# Side-chain edits in a minibinder against a *Pyrobaculum aerophilum* RNA methyltransferase

The target is the probable ribosomal RNA small subunit methyltransferase A of *Pyrobaculum aerophilum*. Its site consists of largely hydrophobic strands, adjoining loops that carry prolines and glutamates, and part of a helix.

Target sequence: MKRRRLAQHFLRDPSVAEYIAGLVPSGLDVIEVGPGAGALTIPLAKRSKTVYAIEIDKALAERLRGIAPPNVVIIVGDALEVEWPRADFFVSNVPYSITSPLLFKLIRHRLPAVLTIQREVAERLVARPGSEDYGRLTVAVQCFYDVEILRVLPPYVFDPPPKVYSAVVRLMPKAPCVDNFDEFEKFSAWLFSARRKTLRRLKLADSTKRVYQLTLEELVELFKRHKA

Starting minibinder, 74 residues: MSLEARSAAPALRYLAQLARRARTPRQRRLARKVARFIREQRSRVSRRELEAQARESLSPEDARLVRDYLRSRR

Helix 1 of the binder runs from target P70 and T50, across V73 and I75, to the target loop spanning E83 to R86. Helix 2 lies against target V72, I74 and V82. All structures and binding effects described here are computed, and experiments might show otherwise. Each candidate carries an edit to the best design so far, called the reference, and is compared with it.

## 1. P10S

The P10S candidate is expected to be a weaker binder than the starting design. In helix 1, P10 rests against target T50, and a backbone hydrogen bond links it to target Y52. With serine, the binder cannot be placed reliably, so its new contacts are unknown. The proline ring may supply nonpolar surface and rigidity that serine lacks. P10 is kept.

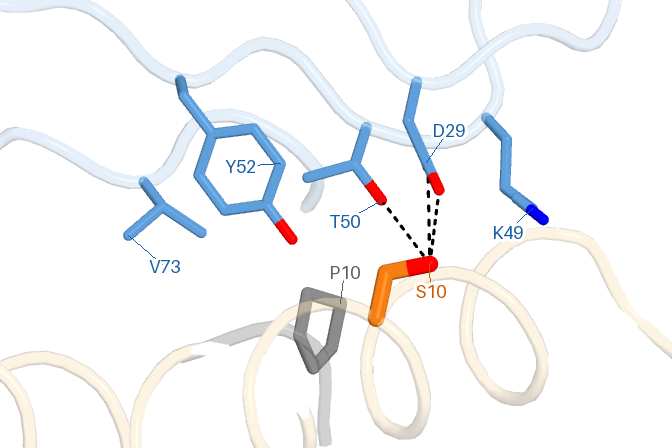
P10S with target D29, K49, T50, Y52 and V73, showing the old side chain in gray, the new one in orange and target residues in blue. Dashes in these pictures mark polar contacts in a single prediction; a bond that most other predictions lack is treated as absent in the text.

## 2. Q17R

Q17R, also in helix 1, ranks worse. Glutamine lies against target E83 and P85 and hydrogen-bonds to E83 and the backbone of W84 and R86. The arginine candidate has no dependable pose. Although a positive charge might seem suited to target E83, arginine probably cannot replace a compact amide that both donates and accepts hydrogen bonds.

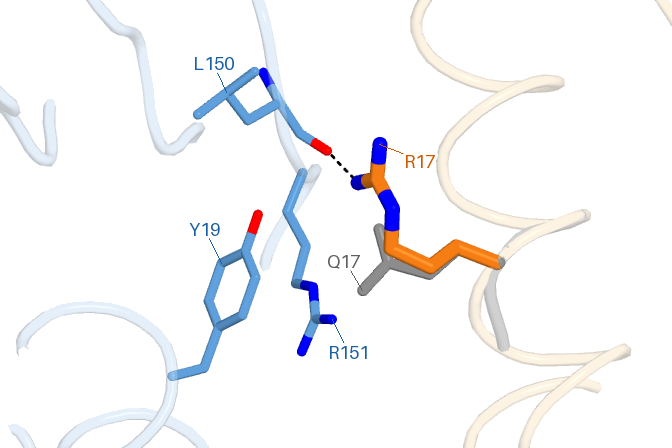
Q17R, with the old binder overlaid on the new pose, near target Y19, L150 and R151.

## 3. F37V

In helix 2, F37V is predicted to weaken binding. The phenylalanine ring sits on target I74, whereas valine leaves the binder's placement uncertain. A short, branched side chain may fail to reach the strand, and valine is also less favorable in helices. The starting design remains the reference.

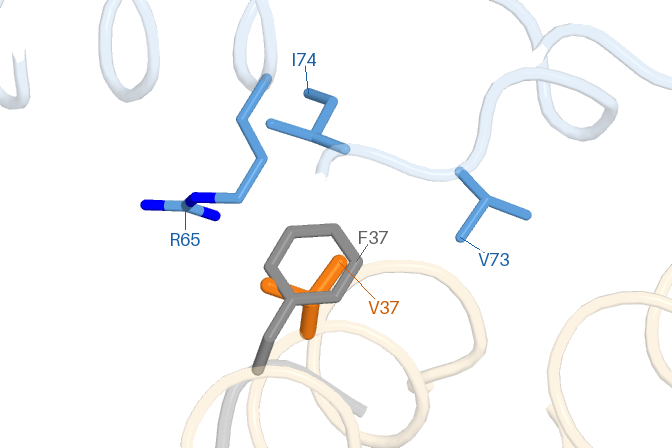
F37V beside target R65, V73 and I74.

## 4. S7Y

S7Y gives a predicted gain. Both side chains contact target P70 from near the start of helix 1, and binder F37 now also reaches target V76. Aromatic rings stack well against proline, so tyrosine plausibly covers this loop better than serine. The candidate becomes the reference.

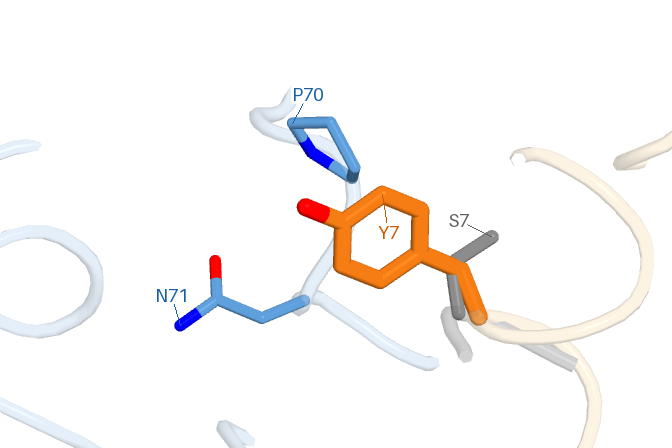
S7Y beside target P70 and N71.

## 5. R42Y

With R42Y, predicted binding is essentially unchanged. Either residue at this binder loop position hydrogen-bonds to the backbone of target P70. Binder R26 and F37 gain contacts with target E81 and R65, respectively, but binder L18 leaves target E83 and binder K33 approaches the similarly charged target K58. These shifts may offset one another, and R42 stays.

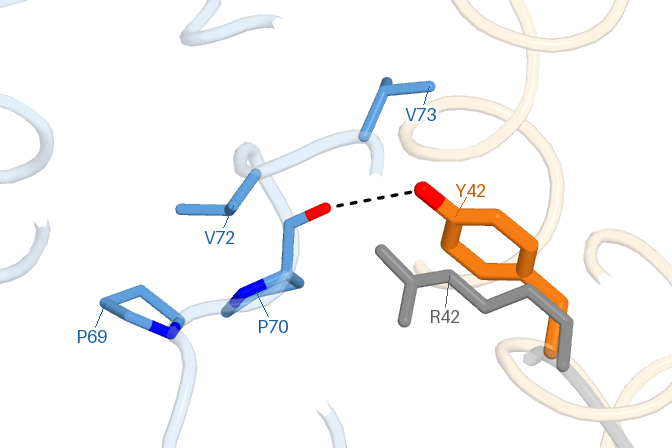
R42Y with target P69, P70, V72 and V73.

## 6. F37M

F37M ranks about level with the reference. Phenylalanine contacts target I74 and V76, while methionine contacts I75 and V76. Binder Y14 also meets target W84, and binder K33 hydrogen-bonds to the target V76 backbone. An aromatic ring thus appears dispensable if the side chain has enough reach. The edit is not carried forward.

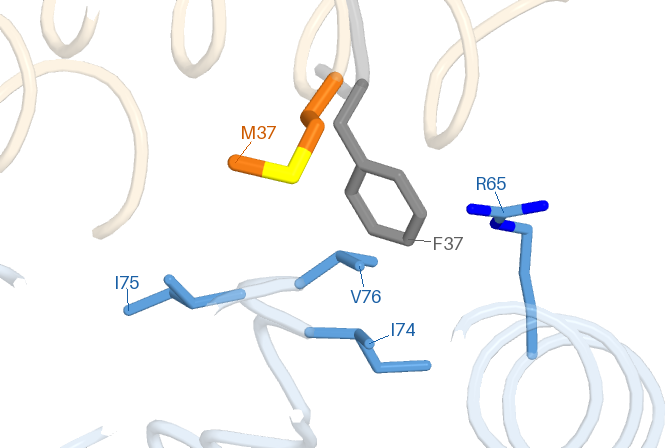
F37M with target R65, I74, I75 and V76.

## 7. F37Q

F37Q is predicted to strengthen binding. Glutamine gives up the contact with target I74 but stays against V76 and adds a hydrogen bond to its backbone. Elsewhere, binder Y7 reaches target V73, while binder R42 loses its bond to the target P70 backbone. Even a hydrophobic strand can expose polar backbone groups, which a long, neutral amide may satisfy. The reference now carries S7Y/F37Q.

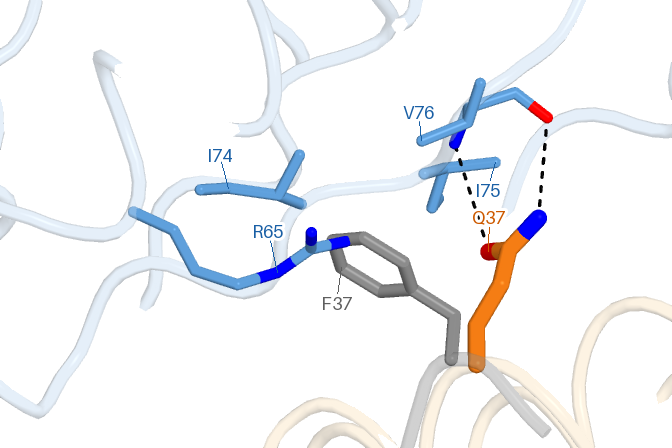
F37Q with target R65, I74, I75 and V76.

## 8. Q17F

Q17F brings a large predicted loss. The glutamine hydrogen-bonds to target E83 and the backbone of W84 and R86, whereas the phenylalanine candidate yields no trustworthy arrangement. A bulky ring cannot make those bonds, which probably accounts for the result.

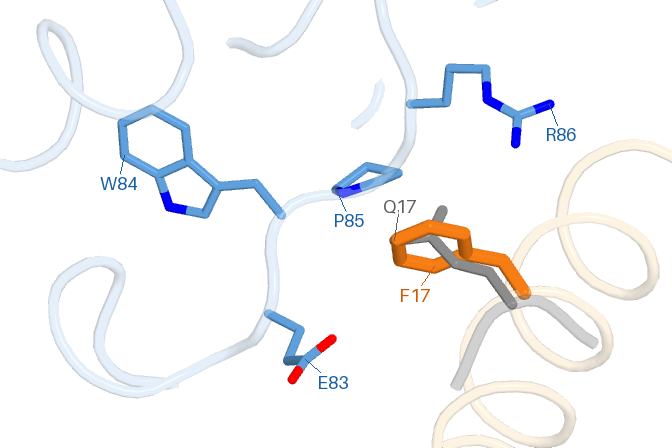
Q17F with target E83, W84, P85 and R86.

## 9. Q37D

Predicted binding is reduced by Q37D. Aspartate only grazes target V76 and loses the bond to its backbone. Binder Y7 and P10 also part from target V73, and binder L30 from target V82, although binder R42 regains its bond to target P70. Aspartate is probably too short, as valine may have been, and its charged carboxylate cannot donate a hydrogen bond. Q37 is retained.

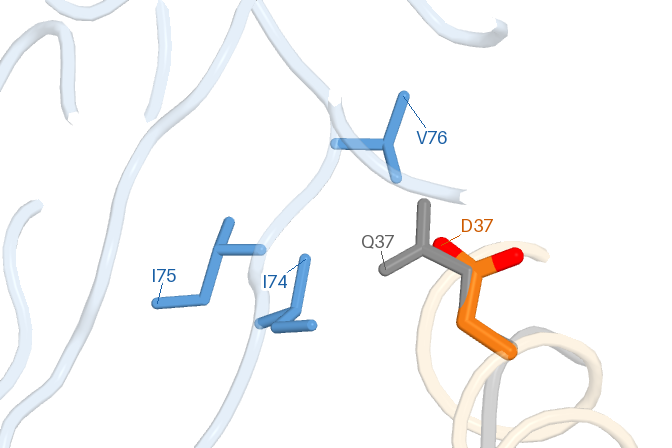
Q37D beside target I74, I75 and V76.

## 10. L18A

The L18A candidate ranks worse. Leucine in helix 1 leans on target E83, while alanine makes no lasting contact. Binder Q17 loses its hydrogen bond to target E83, and binder Y7 and P10 leave target V73. New contacts from binder Y7 to target N71, and from binder R42 to the target P70 and V72 backbone, apparently do not compensate. Leucine, which is kept, may help position the glutamate for hydrogen bonding.

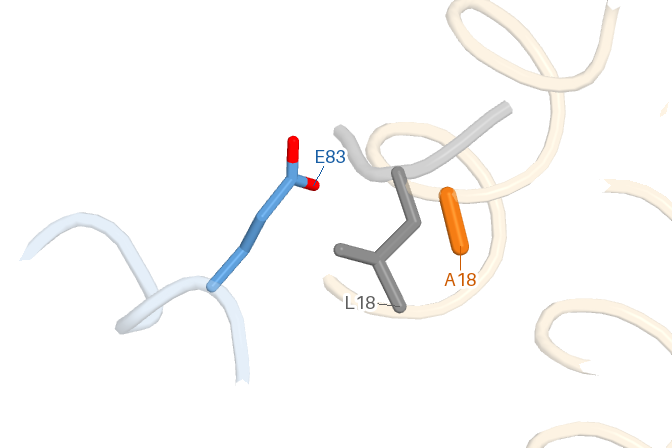
L18A beside target E83.

## 11. Q17M

Q17M is expected to make a much weaker binder. Methionine merely brushes target E83, W84 and P85, with none of glutamine's hydrogen bonds. Binder P10 loses its bond to target Y52 and, along with Y7, its contact with target V73. Binder R42 regains target P70, but binder E40 nears the likewise negative target E62. Together with the arginine and phenylalanine results, this suggests that the loop needs the amide itself, so Q17 stays.

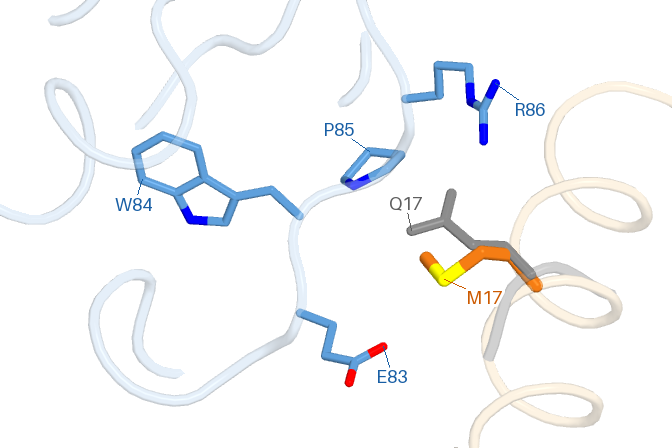
Q17M with target E83, W84, P85 and R86.

## 12. R48E

R48E makes no appreciable difference to predicted binding. Neither residue at this helix 3 position has a persistent target contact, which likely explains why the charge reversal is tolerated. Binder R6 and K33 pick up contacts with target N71 and V76, respectively, without evident benefit. The reference is unchanged.

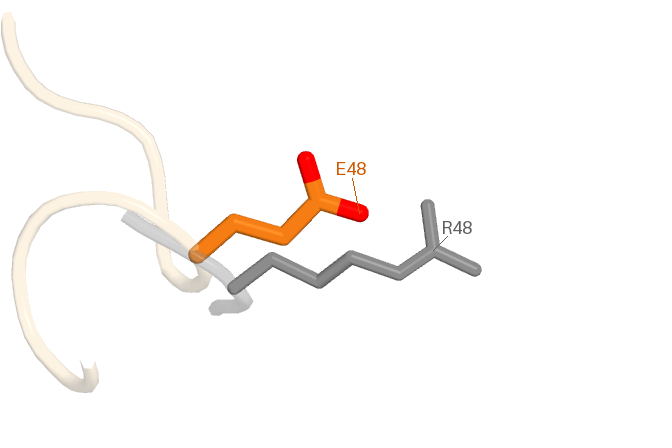
R48E, with no target residue near enough to be drawn.

## 13. L30Q

A large predicted gain follows from L30Q in helix 2. Leucine sits against target V82, which glutamine scarcely reaches. Binder R42 recovers its bond to the target P70 backbone, while binder Y7 and P10 lose target V73. These contacts do not explain the gain, though a polar residue might better suit the neighborhood of target E81 and E83. The edit joins the reference.

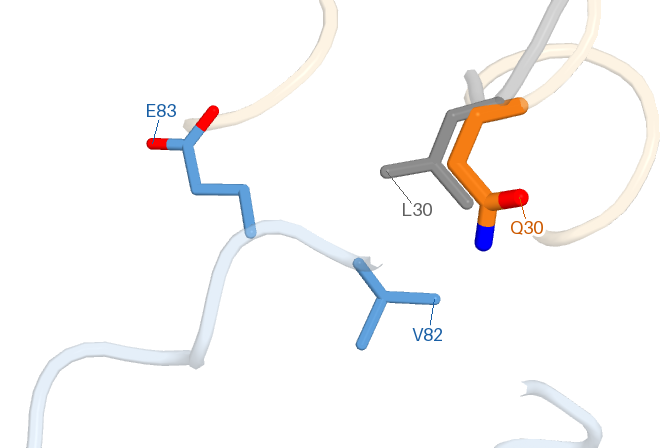
L30Q beside target V82 and E83.

## 14. A11V

A11V results in a predicted loss. Both residues contact target V73 from helix 1, but other contacts shift. Binder R26 and Q30 gain contacts with target E81 and V82, respectively. Meanwhile, binder R21 and Q37 lose their packing against target E83 and V76, and binder Q41 loses its bond to the target I74 backbone. The extra bulk may nudge the helices out of place, and A11 is retained.

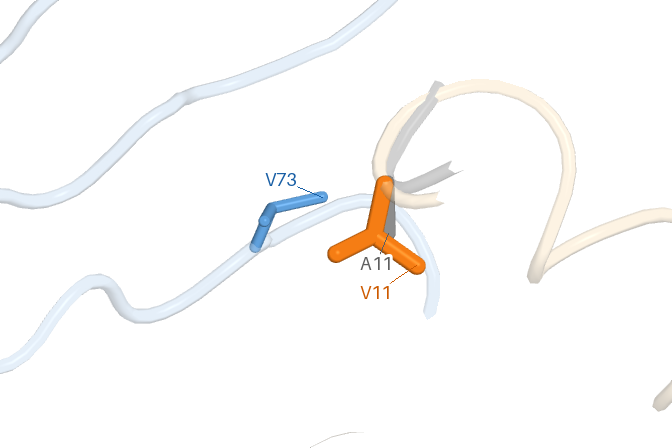
A11V beside target V73.

## Final design and target preferences

The best design overall is S7Y/L30Q/F37Q, from candidate 13. It ranks far better than the start, and its interface is predicted with confidence.

Final sequence: MSLEARYAAPALRYLAQLARRARTPRQRRQARKVARQIREQRSRVSRRELEAQARESLSPEDARLVRDYLRSRR

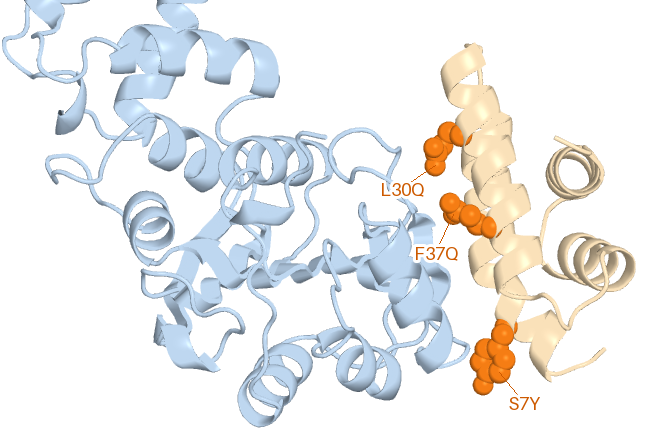
The final complex, with the target in pale blue, the binder in pale orange and side chains that differ from the start as orange spheres.

In helix 1, the predictions most clearly favor glutamine at position 17, bonded to the target loop from E83 to R86, with leucine beside it at 18. They also favor tyrosine at 7 against target P70, proline at 10 against target T50 and Y52, and a small alanine at 11 against target V73. Binder Y14 covers target I75 and P85, and binder R21 forms a salt bridge with target E83, although neither is varied here.

In helix 2, the predictions favor glutamine at 30 and 37, even opposite hydrophobic target residues. In the final model, binder Q37 lies against target V76 while binder K33 makes the backbone hydrogen bond there, so the bond seen earlier from Q37 may not be essential. Binder Q41 and R42 bond to further target backbone groups. Tyrosine at 42 and glutamate at 48 are tolerated without predicted benefit.

The binder edits to avoid, according to the predictions, are arginine or hydrophobic residues at 17, short side chains such as valine or aspartate at 37, serine at 10, added bulk at 11 and truncation at 18.